# Antibody recognition of a polar site on a galectin

The target was a galectin, one of a family of β-galactoside-binding proteins. Its site mixes acidic and basic side chains with serines, exposed backbone and a few aromatic rings. An antibody covering such a surface must displace water from polar groups, offer them new partners and accommodate both signs of charge.

Target sequence: LTSGDRSTLGELEVKNMDMKPGSTLKITGRIADGADGFVINLGQGTDKLNLHFNPRFSESTIVCNSLDGSNWGQEQREDHLCFSPGSEVKFTVTFESDKFKVKLPDGHELTFPNRLGHSHLSYLSVRGGFNTSSFKLKE

Starting antibody Fv: VH: QVQLVQSGAEVKKPGASVKVSCKASGYTSTSYSIHWVRQAPGQGLEWMGWIHLKLGYTNYAQKVQGRVTMTADTSTSTAYMDLRSLRSDDTAVYYCARFYGKLLLHVWGQGTTVTVSS VL: DIVMTQTPLSLSVTPGQPASISCKSSQSFSDWDPRIDLYWYLQKPGQPPQLLIYEASNRASGVPDRFSGSGSGTDFTLKISRVEAEDVGIYYCMQLHGLTFTFGQGTKVEIK

Modelled complex:
Amino acid sequence: LTSGDRSTLGELEVKNMDMKPGSTLKITGRIADGADGFVINLGQGTDKLNLHFNPRFSESTIVCNSLDGSNWGQEQREDHLCFSPGSEVKFTVTFESDKFKVKLPDGHELTFPNRLGHSHLSYLSVRGGFNTSSFKLKE
Amino acid sequence: QVQLVQSGAEVKKPGASVKVSCKASGYTSTSYSIHWVRQAPGQGLEWMGWIHLKLGYTNYAQKVQGRVTMTADTSTSTAYMDLRSLRSDDTAVYYCARFYGKLLLHVWGQGTTVTVSS
Amino acid sequence: DIVMTQTPLSLSVTPGQPASISCKSSQSFSDWDPRIDLYWYLQKPGQPPQLLIYEASNRASGVPDRFSGSGSGTDFTLKISRVEAEDVGIYYCMQLHGLTFTFGQGTKVEIK
Repeated sequence: LTSGDRSTLGELEVKNMDMKPGSTLKITGRIADGADGFVINLGQGTDKLNLHFNPRFSESTIVCNSLDGSNWGQEQREDHLCFSPGSEVKFTVTFESDKFKVKLPDGHELTFPNRLGHSHLSYLSVRGGFNTSSFKLKE
Repeated sequence: QVQLVQSGAEVKKPGASVKVSCKASGYTSTSYSIHWVRQAPGQGLEWMGWIHLKLGYTNYAQKVQGRVTMTADTSTSTAYMDLRSLRSDDTAVYYCARFYGKLLLHVWGQGTTVTVSS
Repeated sequence: DIVMTQTPLSLSVTPGQPASISCKSSQSFSDWDPRIDLYWYLQKPGQPPQLLIYEASNRASGVPDRFSGSGSGTDFTLKISRVEAEDVGIYYCMQLHGLTFTFGQGTKVEIK
């Protein structure tokens, strides 16, 4: 599955993605009014997350982490928060096998290591206060 | 060294307004939030709301919604809390506080005493 | 609305003895959010609050190791292994839920 549109607002879950090194994933949507945060997860499934990307508005930060079974890794925090609840936003995630690059709506880019080491990502979810309107995977 | 310095004590009559300032120093960025917390005499801490200095985004506690406005001036790194339609039960020490990284509300101002009496 | 309940509300301790303060949240958090968002503060007489413990169990910089925090879900505990005269004051837990912050009622700790 390389793209999708949603006709209704809600959480997104994709279990048959085929994201390989060099691929980019663009996710477009609207942050809910009054949202306290949301997550974009990439990995192998709900318990194997190579990237957990979690903007937190009440903490004024973006937290990135990895999940292996029940084990969260060390948090990586980014203070560059350039979007707010109620805005329409686009995130671009580039997978480079050893790391992720996440381009924020204003063009600022953060990186996060691929600690789990998988070279193929099959799982995408977007949860919390983010209403996804579309996503597109390009190789 | 990070500091928050607040404006001085205020004495007000019921129905008036008060505006408390909180000036931040030792910071190089405005990408953070200032929280306001008050404490009535002999009572516990009560969170009132926060403002993100750079984005101007606010969230207010329900109990004060409609009577409070929080603003910021990024050129002076100063946050303001304006509380209107004052009542005697608004008598309190008003604190500003900043969270930083994982350390929520780790830097506090010295407090501003607001007394509302007829 | 979230309610944070502290017990006891007042505690009188012989110097050198342990103290324990409980904090219970009325509400659980969503399953997509892995946050441990419980914090402990000490307000000494005449001073603003100061952070002691962040994320339930981590001591803030400069906090003596006689202070420890534990707990998860809705039940959290602050322990002082040996209370000293300088530990007198009011202890507050605080939790973040959504966009709001909620303090417990406070626990007054005194030396007897």

All structures and binding changes were computed, and none was measured. Residues are numbered sequentially along each chain, and those not labelled heavy-chain or light-chain belong to the target. Each mutant was made from the running best, initially the starting antibody, and compared with it.

1. After heavy-chain Tyr57→Thr, the antibody was predicted to lose affinity. The CDR-H2 tyrosine had rested against Ser84 and Pro85, and the mutant could not be placed reliably. Aromatic rings pack well on proline, and threonine was probably too short to substitute.

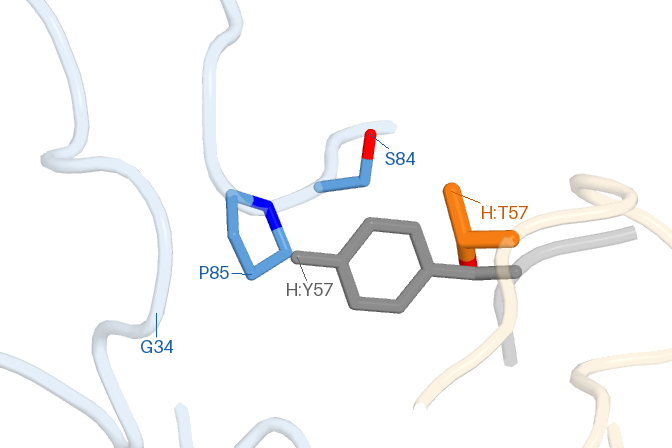
Heavy-chain Tyr57→Thr near target Ser84 and Pro85, with the old side chain gray, the new one orange and target residues blue. Each close-up shows one of several predicted models, with close polar atoms joined by dashes; the text follows the consensus of the predictions, so the two can differ.

2. For heavy-chain Lys102→Glu/light-chain Pro34→Leu, the computed verdict was a loss. The lysine had formed a salt bridge with Glu75 and lain against Arg77, while the proline touched His52 and Trp72. No dependable structure emerged. Repulsion between the new glutamate and Glu75 was plausible, but neither swap was tested alone.

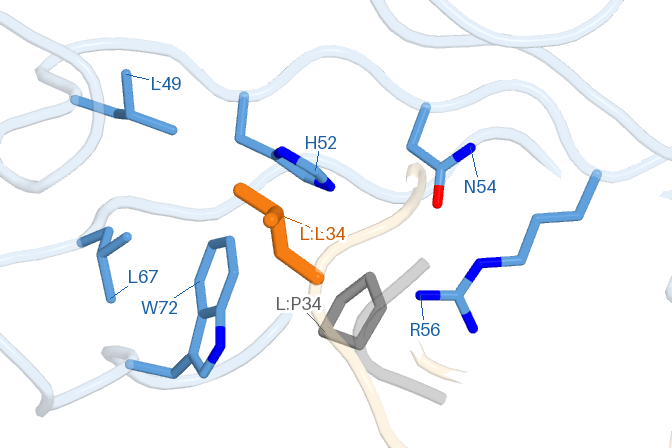
Light-chain Pro34→Leu near target His52 and Trp72.

3. According to the model, light-chain Gly98→Tyr/Phe101→Leu decreased binding. In CDR-L3, the glycine backbone had hydrogen-bonded to Asp36 and Ser58, and the phenylalanine had covered Ser58. The new geometry was uncertain, so crowding by tyrosine and loss of the phenyl ring both remained possible causes.

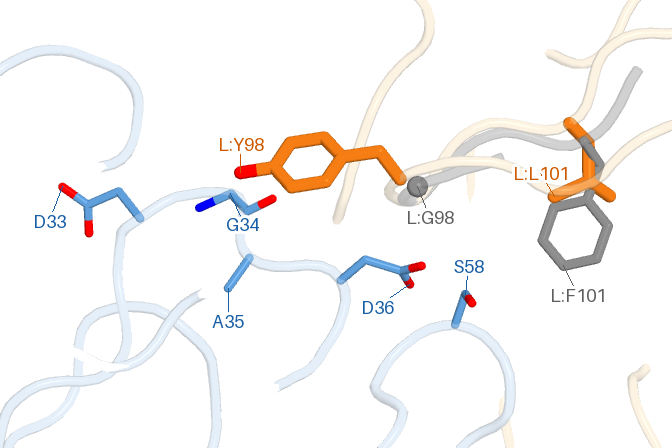
Light-chain Gly98→Tyr/Phe101→Leu near target Asp36 and Ser58.

4. Heavy-chain Tyr57→Ser/Lys102→Ala was classed as affinity-lowering in the prediction. The swaps removed both the ring on Ser84 and Pro85 and the charge paired with Glu75. Either could have mattered, and the mutant's contacts were unresolved.

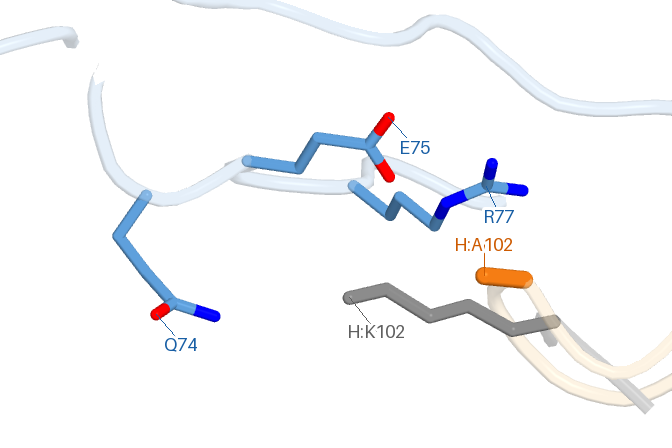
Heavy-chain Lys102→Ala near target Glu75 and Arg77.

5. Modelling heavy-chain Ser33→Gly/light-chain Arg35→Leu suggested poorer binding. The serine had hydrogen-bonded to Ser60, and the arginine had paired with Glu59 despite lying against the like-charged Arg56. The complex was poorly defined, but neither new side chain could supply those polar bonds.

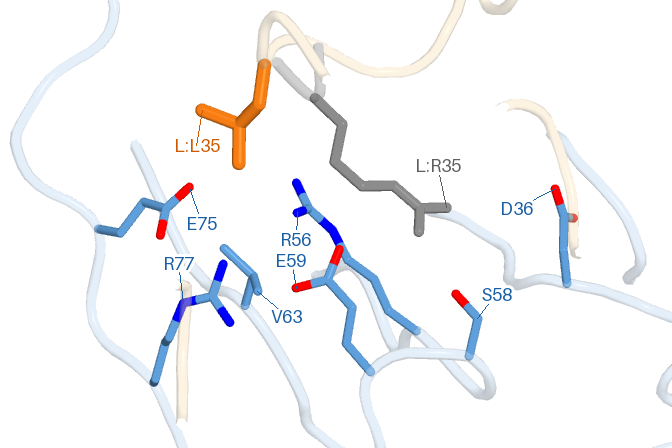
Light-chain Arg35→Leu near target Arg56 and Glu59.

6. With heavy-chain Ser31→Glu/Leu55→Arg, predicted binding appeared diminished. The serine had bonded to the Asp79 backbone, and the leucine had grazed Leu81 and Phe83. An acid near aspartate and a charge near nonpolar residues could each be costly, although no trustworthy structure showed this.

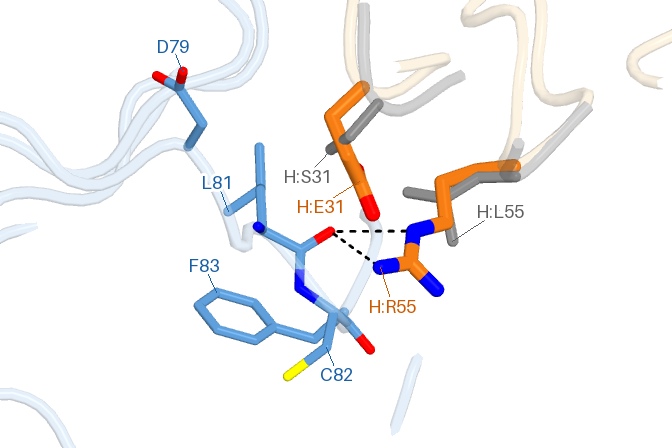
Heavy-chain Ser31→Glu/Leu55→Arg near target Asp79, Leu81 and Phe83.

7. After heavy-chain Ser31→Asn/Lys102→Ile, affinity was expected to fall below that of the running best. Isoleucine could not keep the salt bridge to Glu75. Whether asparagine preserved the bond to the Asp79 backbone was unknown, because the mutant's placement was doubtful.

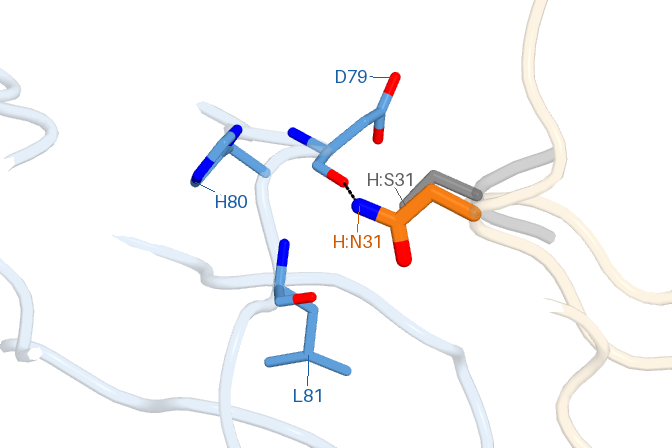
Heavy-chain Ser31→Asn near target Asp79, His80 and Leu81.

8. Heavy-chain Leu55→Phe returned a computed loss. The leucine had only brushed Leu81 and Phe83, and the larger ring yielded no reliable arrangement. Such sparse contacts did not explain the result, although added hydrophobic bulk evidently did not help.

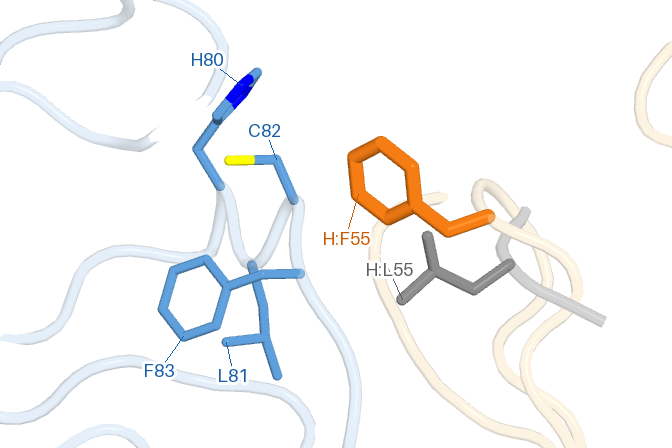
Heavy-chain Leu55→Phe near target Leu81, Cys82 and Phe83.

9. The model indicated that light-chain Arg35→Trp decreased binding. Tryptophan removed the positive charge beside Arg56, but also the partner for Glu59, and its own contacts could not be assigned. The salt bridge may have outweighed the repulsion, or the indole may have fitted poorly.

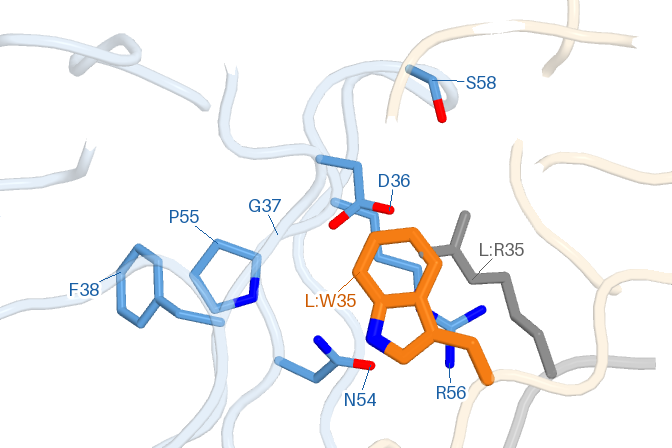
Light-chain Arg35→Trp near target Asp36, Arg56 and Ser58.

10. Heavy-chain Leu104→Ile was predicted to be affinity-lowering. This CDR-H3 leucine had made only glancing contact with Glu59, and the isomer gave no settled complex. Branching nearer the backbone might have disturbed the loop, but the contacts offered no explanation. The starting antibody remained the running best.

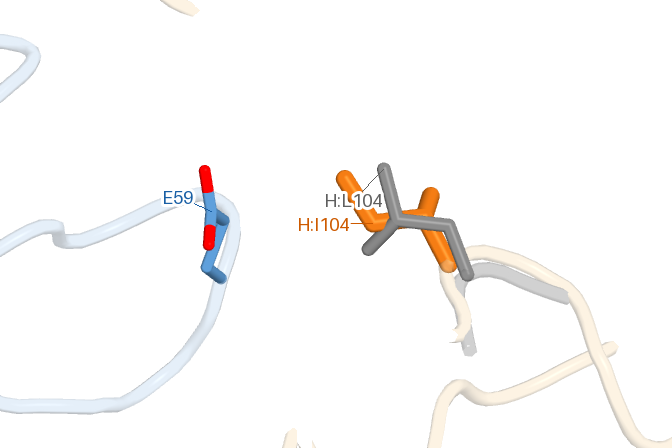
Heavy-chain Leu104→Ile near target Glu59.

11. Modelling heavy-chain Phe99→Thr suggested much better binding. The CDR-H3 phenylalanine had pressed on Glu59 and Ser60 in a short helix, whereas threonine scarcely reached Ser58 and Glu59. Removing a nonpolar ring from this polar patch probably mattered more than the lost packing. Elsewhere, light-chain Glu55 exchanged one acidic neighbour, Glu75, for another, Glu59. This mutant became the running best.

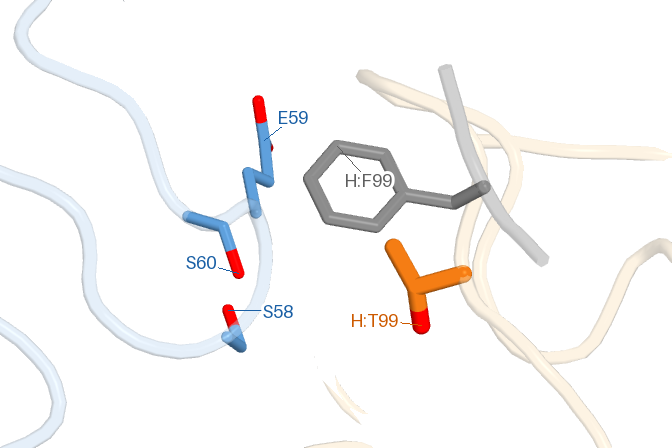
Heavy-chain Phe99→Thr near target Ser58, Glu59 and Ser60.

12. For heavy-chain Lys102→Asp/light-chain Glu55→Asn, the computed verdict was a loss. Aspartate still lay against Arg77 but gave up the salt bridge to Glu75. Asparagine removed the like-charge approach to Glu59 and found no steady partner. Relieving repulsion apparently did not repay the lost attractions, which also included a salt bridge from light-chain Arg35 to Asp36 and a backbone bond from light-chain Leu99 to Gly34.

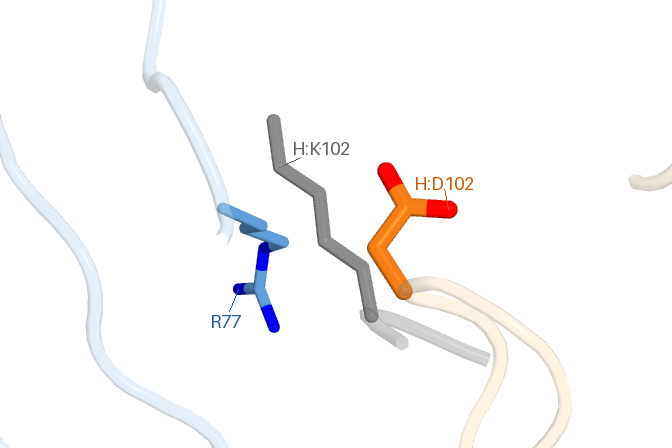
Heavy-chain Lys102→Asp near target Arg77, with the old antibody overlaid on the new pose.

13. According to the model, heavy-chain Thr99→Phe/light-chain Leu99→Arg greatly decreased binding. The leucine had lain along Gly34, Ala35, Asp36 and Pro85, with a backbone bond to Gly34. The mutant could not be positioned with confidence. Replacing the lightly engaged threonine with phenylalanine reversed the swap of mutant 11 and might alone account for the drop, so the arginine's share was unknown.

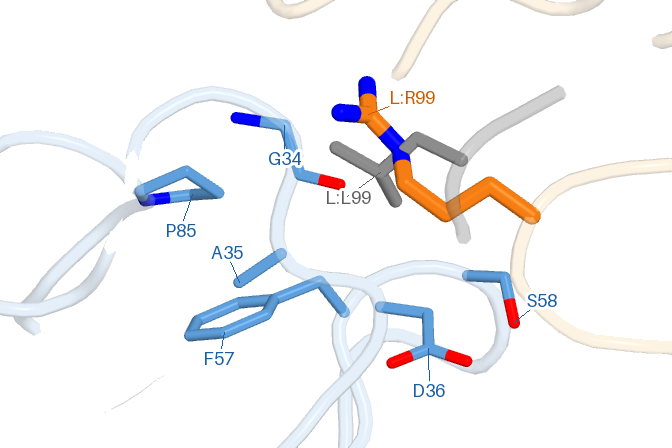
Light-chain Leu99→Arg near target Gly34, Ala35, Asp36 and Pro85.

14. With light-chain Pro34→Tyr, predicted binding appeared enhanced. The CDR-L1 proline had simply rested on Trp72. Tyrosine retained that contact, packed against Glu75 and hydrogen-bonded to Arg56, Asn65 and Glu75. A ring tipped with a hydroxyl seemed well suited to a tryptophan with polar neighbours. The swap was carried forward.

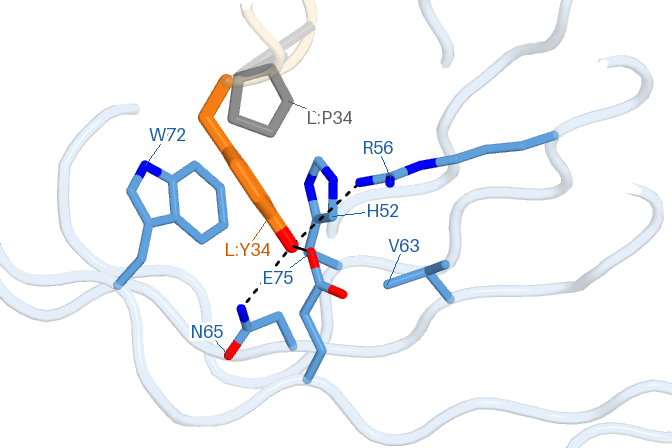
Light-chain Pro34→Tyr near target Arg56, Asn65, Trp72 and Glu75.

15. After heavy-chain Ser33→Asn/Thr99→Arg, the antibody showed a large predicted gain in affinity. Both old residues had merely skimmed the helix. Asparagine now bonded to the backbone of Phe57 and Ser58, and through its own backbone to Ser60. Arginine bonded to the backbone of Glu59 and Ser60 and to the Ser60 hydroxyl, and formed a salt bridge with Asp79. Its accommodation suggested that phenylalanine had been hindered by rigidity or lack of polarity more than by size. Light-chain Asp31 lost its salt bridge to Arg127, and light-chain Tyr34 its bond to Arg56. Both swaps were kept, their separate contributions unknown.

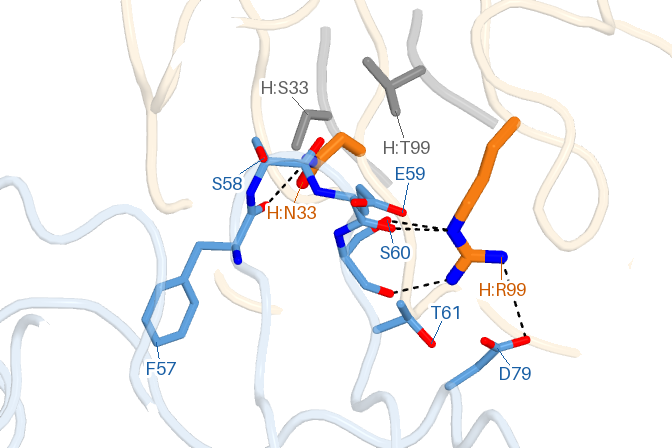
Heavy-chain Ser33→Asn/Thr99→Arg near target Phe57, Ser58, Glu59, Ser60 and Asp79.

16. Light-chain Leu96→Ile/Gly98→Ala was computed to be roughly affinity-preserving. The leucine's packing on Ser58 and Glu59 and the glycine's backbone bond to Ser58 gave way to faint contacts, and heavy-chain Lys102 lost its salt bridge. New contacts, from light-chain Arg35 to Ser58 and light-chain Trp32 to Arg127, may have compensated. The swaps were not kept.

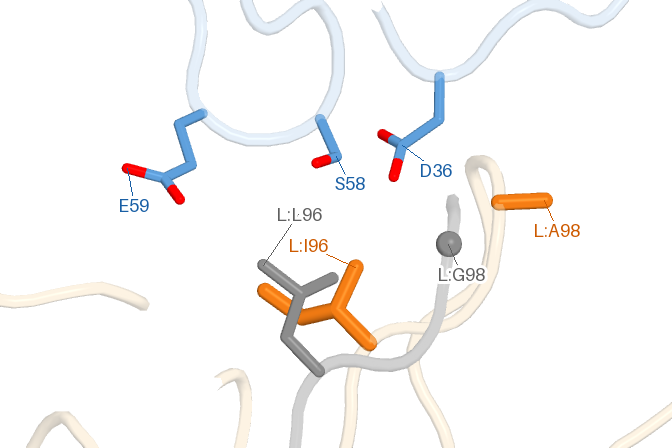
Light-chain Leu96→Ile/Gly98→Ala near target Asp36, Ser58 and Glu59.

17. Modelling heavy-chain Tyr32→Phe suggested essentially unchanged binding. Either ring only grazed Ser60, so the hydroxyl probably contributed little. The running best stayed as it was.

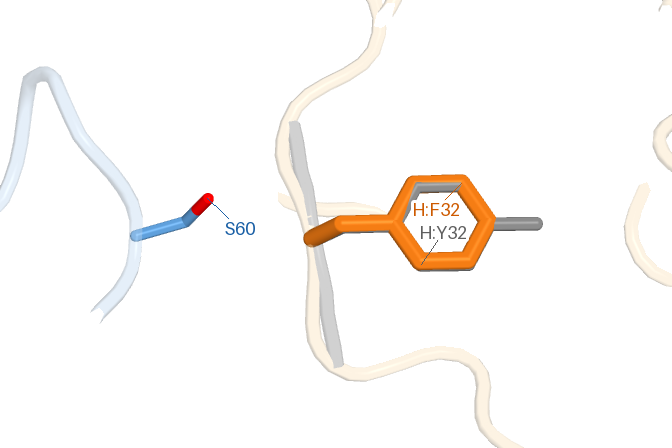
Heavy-chain Tyr32→Phe near target Ser60.

The best design overall was mutant 15, which differed from the start by heavy-chain Ser33→Asn/Phe99→Arg and light-chain Pro34→Tyr. It was predicted to bind far better than the starting antibody, with a confidently modelled interface.

Final antibody Fv: VH: QVQLVQSGAEVKKPGASVKVSCKASGYTSTSYNIHWVRQAPGQGLEWMGWIHLKLGYTNYAQKVQGRVTMTADTSTSTAYMDLRSLRSDDTAVYYCARRYGKLLLHVWGQGTTVTVSS VL: DIVMTQTPLSLSVTPGQPASISCKSSQSFSDWDYRIDLYWYLQKPGQPPQLLIYEASNRASGVPDRFSGSGSGTDFTLKISRVEAEDVGIYYCMQLHGLTFTFGQGTKVEIK

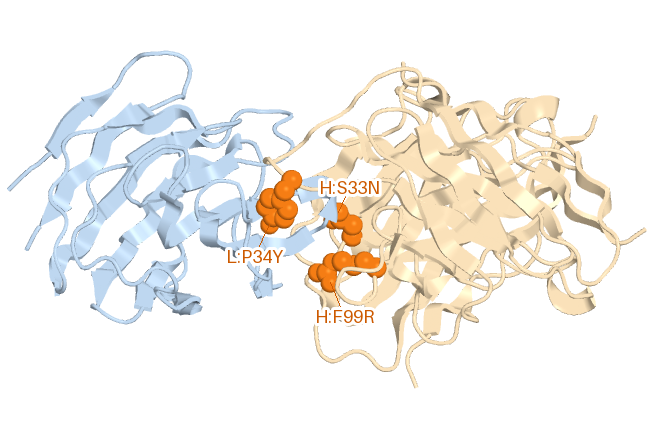
The final complex, with the target pale blue, the antibody pale orange and side chains that differ from the start as orange spheres.

Against this target, the predictions favored polar partners for the helix from Phe57 to Ser60: heavy-chain Asn33 and Arg99 together bonded to its backbone, and the arginine also paired with Asp79. Beside Trp72 they favored tyrosine at light-chain position 34, combining aromatic packing with hydrogen bonds to Asn65 and Glu75.

Around these positions, they favored keeping the ring of heavy-chain Tyr57 on Pro85, light-chain Arg35 opposite Glu59, and leucines at heavy-chain positions 55 and 104. Heavy-chain Lys102 near Glu75 also seemed worth keeping, although it was never changed alone. Heavy-chain Trp50 and light-chain Trp32 supplied further packing but were not varied. The predictions argued most strongly against phenylalanine at heavy-chain position 99, and gave no support to sacrificing a salt bridge merely to relieve a nearby like charge.